Scientist: An arginine stands out from a helix at this site on FliT from Methylomagnum ishizawai, offering a nanobody both a charged tip and a long, greasy stem.

The target is: MSELRSQAETVLALSRRLLALATQGAWAGIAEAERRRTEALSQLFLIDLSDPEDRRFLTDTVENILALDAQTVALVEQERDQAAGQLRQIQLGRQGKNAYLAVRDESSY

The starting nanobody is: EVQLVESGGGLVQPGGSLRLSCTASGMSSGHNVMGWYRQAPGNQRELAATIDTDRFIYYADSVKGRFTISRDKNTVYLQMNSLKPEDTAVYYCHLFIYRVYSPSLDYWGQGTQVTVSS

Modelled complex:
């Protein structure tokens, strides 16, 4: 297996990990997985892309990463929108202290 | 059509052990996550443990150190040791299939009852 393919699979695995953690509501693990993916992405972008086949492979890899990320972002935005709605109801009912950021679905604020 | 077949539940005394298994059939090969959720009466379904095809493992804090998840291809196992009354729940096998250009899919088993009775 080439260095490019091995490193690309590392980034893809971590991208799937982020989606799984978001789906599971395991928000505490996302920060670590994101740090690991950022490091792996840095390593991926250092690899020589002289070979046209390697450039096509990386393009396909990036498209897959973006598609997985779109699913993860959609879940995060859905959680944020639900939390924002909850905050708005609390704000209307309490007159004062009002805003707090999105939290896990099973947490009430 | 994906099917999940669970087994291994039952009644045990506190401190006892059970081993759950779940086999997924009718799925194509590819990246996925298998695991176990549980639901006690009157509670929401909560995650217990997962293991994916990339070999990442997750345990909820309430089971960490007592439960061990493992996997052989499309079969996932949950070894539950040092069982406590609060582990009493219906345990559901869960399969999450990653899809890149369509929404990812999830499937649930029918559930198996685990009862830890003092």
């Amino acid at each position: 297996m080439s260095e490019l393919r091995s490193q690309a699979e590392t980034v893809l695995a971590l991208s799937r990990r982020l989606l799984a953690l978001a789906t599971q509501g395991a928000w505490a693990g996302i920060a670590e997985a994101e740090r690991r993916r950022t490091e792996a992405l840095s390593q991926l972008f250092l690899i020589d892309l002289s070979d046209p086949e390697d450039r096509r492979f990386l393009t396909d890899t990036v498209e897959n990463i973006l598609a997985l990320d779109a699913q993860t972002v959609a879940l995060v935005e859905q959680e944020r929108d639900q939390a924002a709605g909850q905050l708005r109801q609390i704000q209307l009912g309490r007159q004062g202290k009002n805003a707090y950021l999105a939290v896990r679905d099973e947490s009430s604020y | 059509e994906v099917q999940l077949v669970e087994s291994g539940g039952g009644l045990v005394q506190p401190g006892g052990s059970l081993r759950l298994s779940c086999t997924a059939s009718g799925m194509s090969s590819g990246h996925n996550v298998m695991g176990w959720y549980r639901q006690a009466p009157g509670n929401q379904r909560e995650l217990a443990a997962t293991i994916d095809t990339d070999r990442f493992i997750y345990y909820a804090d309430s089971v960490k150190g007592r439960f061990t998840i493992s996997r052989d291809k499309n079969t996932v196992y949950l070894q539950m040791n040092s069982l406590k009354p609060e582990d009493t729940a219906v345990y559901y096998c869960h399969l999450f299939i990653y899809r890149v250009y369509s929404p990812s899919l999830d499937y649930w088993g029918q559930g198996t009852q685990v009862t830890v009775s003092s």

How does it sit?

Colleague: Binder H31, D54 and Y98 surround that arginine, target R16, while other contacts reach target Q24 and Q71. All structures and outcomes here are model predictions, untested by experiment.

Scientist: Binder H31 hydrogen-bonds to target R16, and binder F56 lies against target A13 and R17. What do H31P and F56Y do?

Colleague: Computed binding goes down, and no reliable pose emerges. Proline may distort CDR1, but the two changes can't be separated.

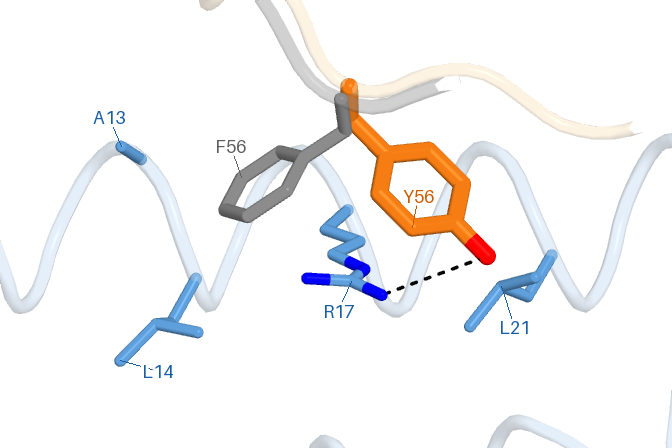
F56Y is shown with the old side chain gray, the new one orange, and target A13, L14, R17 and L21 blue. Here and below, any dashes link polar atoms that lie close in one sampled model; some don't hold up in repeat predictions, and the text doesn't count them.

Scientist: What about D54L with Y58M? The aspartate forms a salt bridge with target R16, and the tyrosine rests on target A26.

Colleague: This mutant is a far poorer predicted binder, with no convincing placement. Losing the charge pair is a plausible cause.

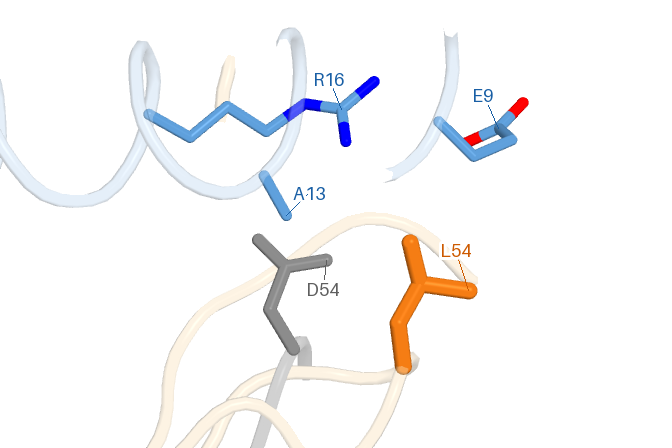
D54L appears beside target E9, A13 and R16.

Scientist: And Y58N with F96V, replacing that tyrosine and a ring that meets target L19 and T23?

Colleague: It comes out far behind in the prediction and finds no clear pose. Shrinking both aromatics may remove too much contact surface.

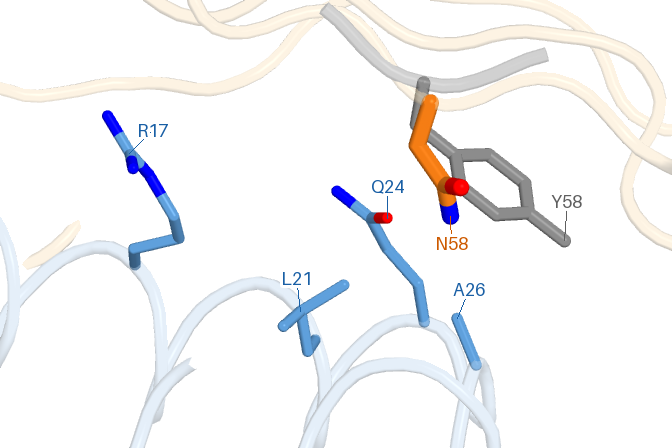
Y58N is drawn with target R17, L21, Q24 and A26.

Scientist: Binder P103, in CDR3, only grazes target Q71. How does P103A fare?

Colleague: It scores about level, so the starting design remains the baseline. Alanine makes no lasting contact, suggesting a peripheral position.

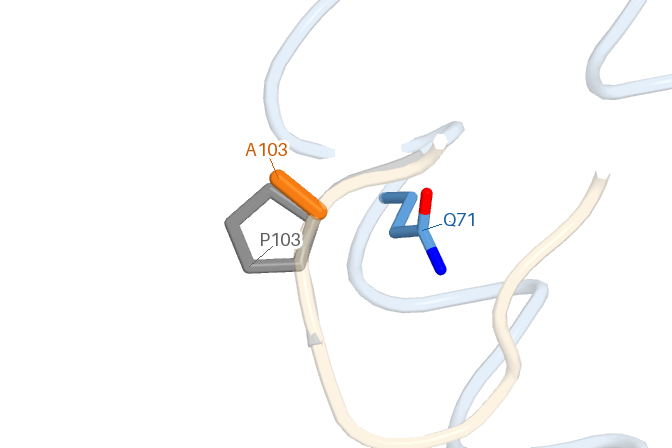
P103A is shown near target Q71.

Scientist: Take H31F and Y98I. Both old residues lean on target R16, the histidine hydrogen-bonding to it and the tyrosine to its backbone. The tyrosine also meets target L19.

Colleague: Computed binding holds steady, and neither change is kept. Both replacements still touch R16, and isoleucine reaches L19, but those hydrogen bonds go, as does binder D54's contact with target A13. Nonpolar contact with the arginine's stem may be enough.

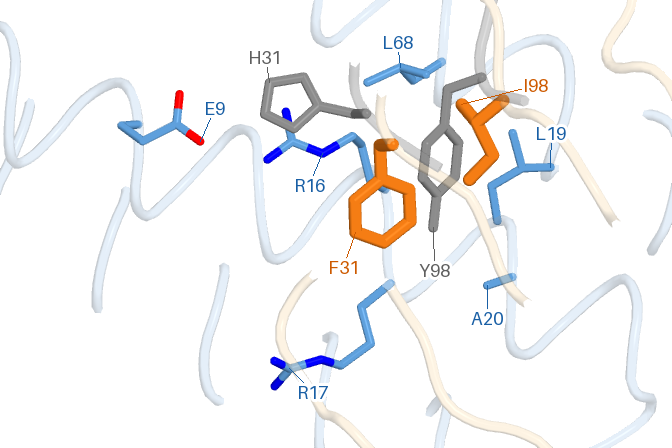
Y98I and H31F appear with target residues including R16, L19 and A20.

Scientist: Binder T50 hydrogen-bonds to target Q24, and binder F96 covers target L19 and T23. What happens with T50V and F96G?

Colleague: The mutant scores far below the baseline, without a dependable pose. Either the missing hydroxyl or a cavity left by glycine could be responsible.

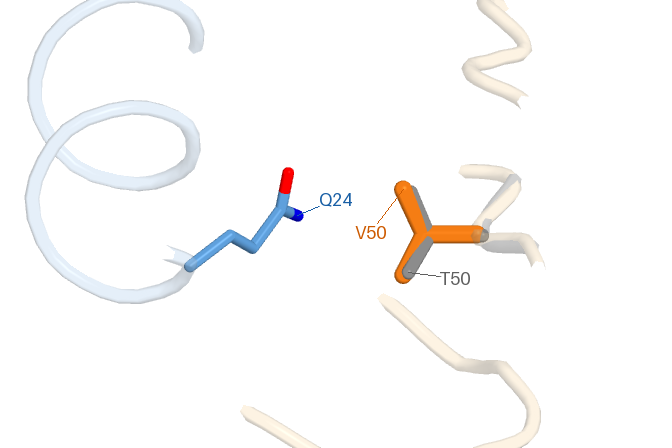
T50V is laid onto the earlier pose beside target Q24.

Scientist: Suppose F56Y, against target A13 and R17, is paired with Y98I, against target R16 and L19?

Colleague: Computed binding goes up, and this becomes the baseline. The new tyrosine keeps both contacts, isoleucine rests on R16, and binder V100 gains target L68. Better seating of CDR3 is possible, though neither change earns the credit alone.

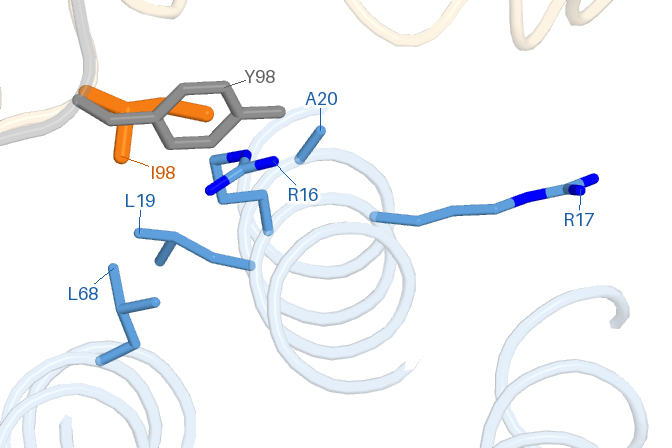
Y98I is shown among target R16, R17, L19, A20 and L68.

Scientist: What does T50V do alone, at the threonine bonded to target Q24?

Colleague: Computed binding goes down sharply, leaving no trustworthy pose. Valine is nearly threonine's size, so I infer that the spot beside the glutamine's amide prefers a polar group to a methyl.

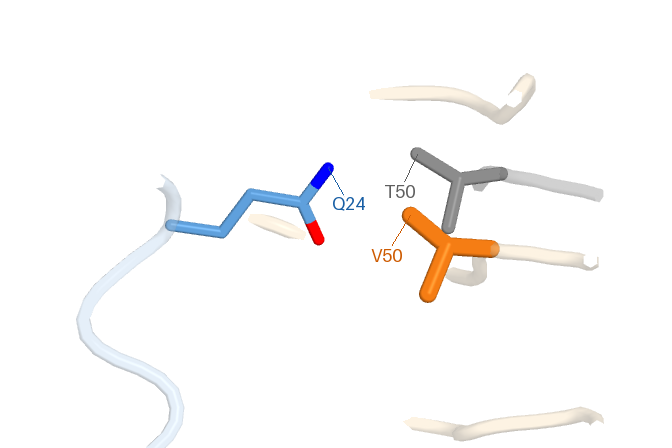
T50V is drawn next to target Q24.

Scientist: In CDR1, binder V33 just brushes target A20 and Q24. What about V33S?

Colleague: It comes out ahead in the prediction and is carried forward. Serine hydrogen-bonds to Q24, and binder Y58 gains target L21. A small hydroxyl probably suits that amide better than a greasy branch.

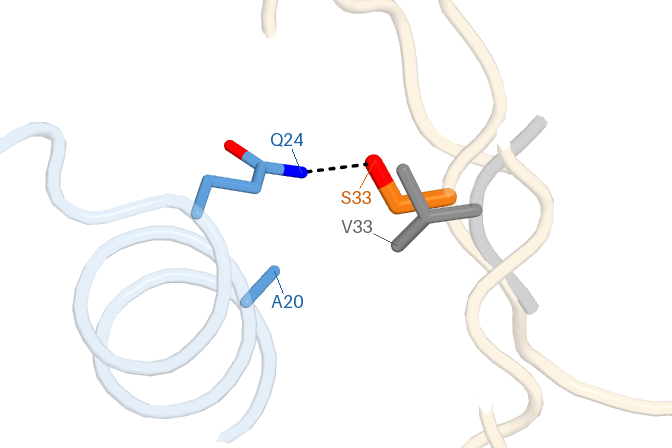
V33S appears with target A20 and Q24.

Scientist: And D52Y, where the CDR2 aspartate scarcely reaches target R17?

Colleague: It is a far poorer predicted binder, with no settled pose. So faint a contact doesn't explain that, though the ring may crowd the loop, or the charge may matter near the target's arginines.

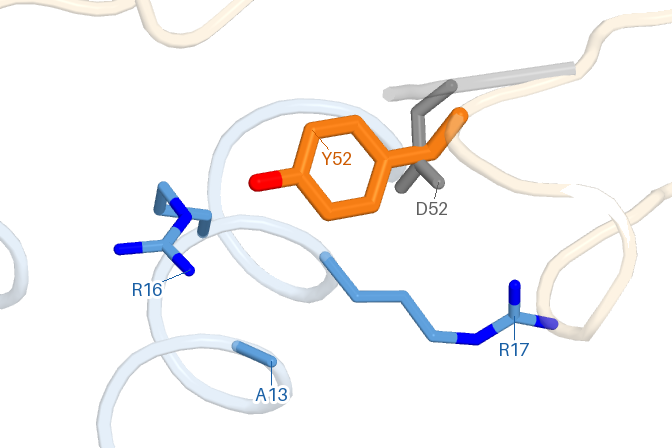
D52Y is overlaid on the earlier pose near target A13, R16 and R17.

Scientist: Binder I57 skims target R17, and binder I98 presses on target R16. How do I57P and I98L fare?

Colleague: They score far below the baseline. Proline's backbone hydrogen-bonds to R17 and leucine adds target L19, but binder T50 loses its bond to target Q24, and binder V100 leaves target N64 and L68. The local gains may come with a poorer overall fit.

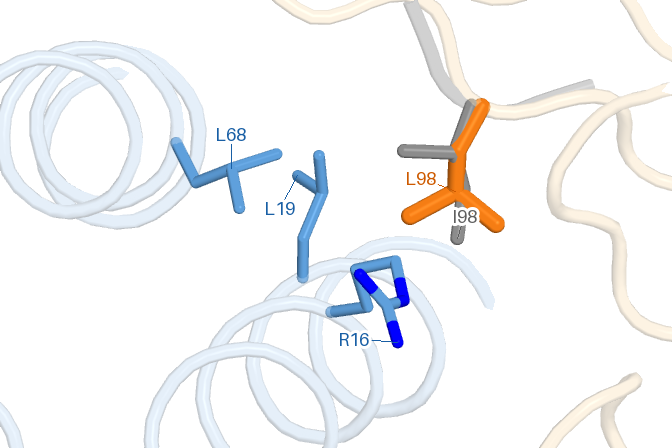
I98L is shown with target R16, L19 and L68.

Scientist: Consider D54W and R99L. The aspartate pairs with target R16, and the binder arginine's backbone bonds to target Q71.

Colleague: That mutant falls far behind in the prediction, and its placement is uncertain. Leucine could in principle keep a backbone bond, so I suspect the lost salt bridge or tryptophan's bulk.

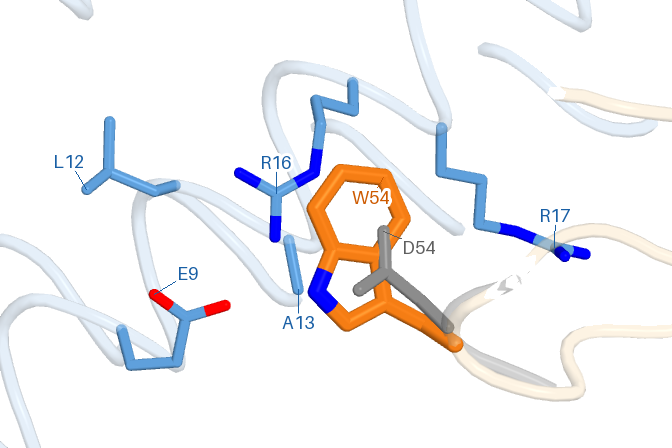
D54W is laid onto the earlier pose by target residues including E9, A13 and R16.

Scientist: What of D52L, at the fringe of target R17, with I98W, against target R16?

Colleague: Computed binding goes down steeply, with no credible pose. Tryptophan may be too large here, and a negative charge near the arginines is again removed.

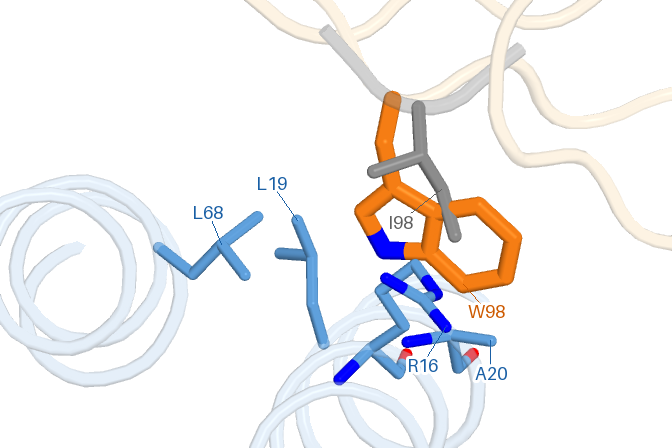
I98W is superimposed on the earlier pose with target R16, L19, A20 and L68.

Scientist: And D54I with S104Y? These replace the partner of target R16 and a serine bonded to target Q71 through both backbone and side chain.

Colleague: The mutant scores far below the baseline and can't be placed reliably. Every replacement of binder D54 points toward the salt bridge mattering, although each comes with a second change.

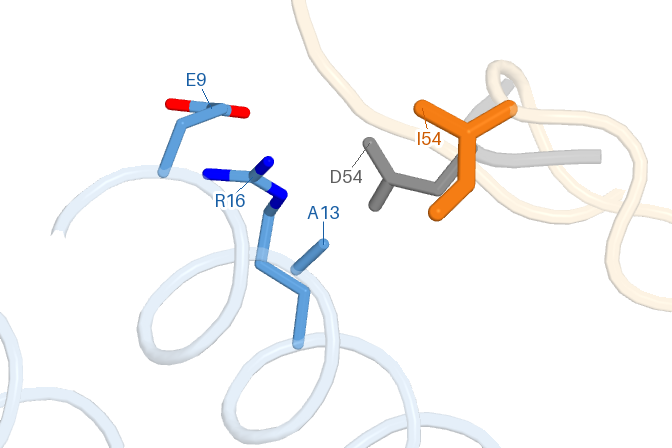
D54I is overlaid on the earlier pose beside target E9, A13 and R16.

Scientist: Binder F96 now touches target L19, A20 and T23, while binder P103 grazes target Q71. What do F96L and P103D do?

Colleague: They give a better predicted binder, which becomes the baseline. Leucine meets target A20, T23 and Q24, while aspartate stays marginal. Binder I98 gains target L19 and A20, binder S102's backbone takes over from S104 in bonding to Q71, and binder T50 loses its hydrogen bond to Q24. Leucine may let CDR3 settle closer, but the aspartate could also reshape the loop.

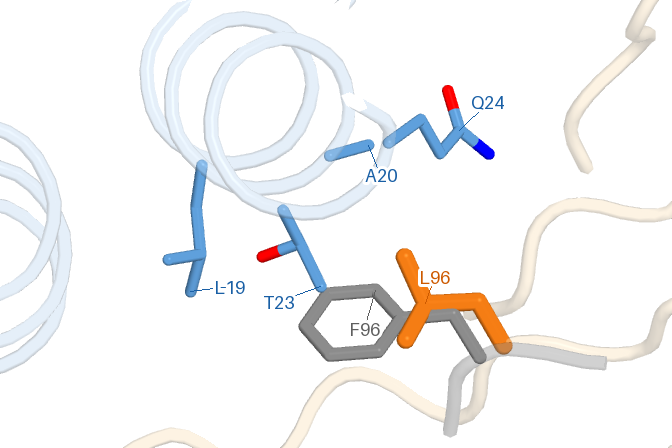
F96L appears among target L19, A20, T23 and Q24.

Scientist: Binder Y56 lies on target A13, L14 and R17, and binder S104 now only brushes target L19 and Q71. What about Y56F with S104T?

Colleague: Computed binding is about unchanged, so the baseline stays. Phenylalanine keeps the ring's contacts, suggesting the hydroxyl matters little. Threonine meets L19 and binder L47 gains target Q24, but binder I98 loses target L19 and A20, perhaps an even trade.

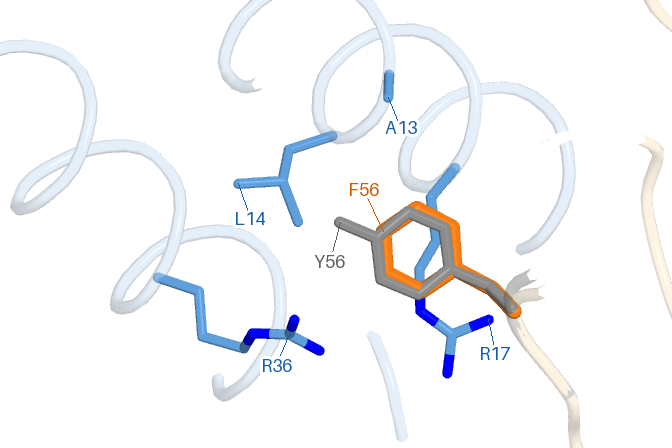
Y56F is drawn with target A13, L14, R17 and R36.

Scientist: Which design is best overall?

Colleague: The one carrying V33S, F56Y, F96L, Y98I and P103D, a far better predicted binder than the start.

Its sequence is: EVQLVESGGGLVQPGGSLRLSCTASGMSSGHNSMGWYRQAPGNQRELAATIDTDRYIYYADSVKGRFTISRDKNTVYLQMNSLKPEDTAVYYCHLLIIRVYSDSLDYWGQGTQVTVSS

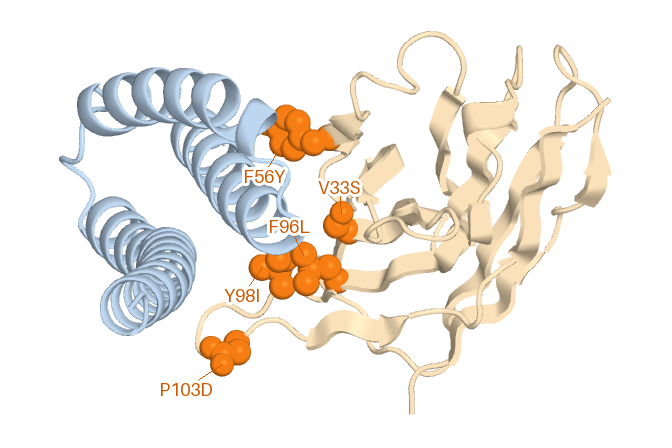
The whole final complex shows the target pale blue, the binder pale orange, and side chains that differ from the start as orange spheres.

Scientist: So what does this target want from a binder?

Colleague: Around target R16 and R17, the predictions favor keeping binder D52 and D54, with an aromatic ring at 56. Along target L19, A20 and T23, they favor medium-sized hydrophobic side chains, binder L96 and I98. Beside target Q24, they prefer small polar ones, binder S33 and T50, even though threonine's hydrogen bond appears dispensable. Binder Y58 covers target L21 and A26, while CDR3 residues 99 to 102 hold target N64, A67 and Q71, the last through backbone bonds.

The clearest things to avoid are valine at binder position 50 and tyrosine at 52. Less certainly, because the changes come in pairs, the predictions disfavor hydrophobic replacements at 54, losing the ring at 58, very small residues at 96, tryptophan at 98, and proline at 31 or 57.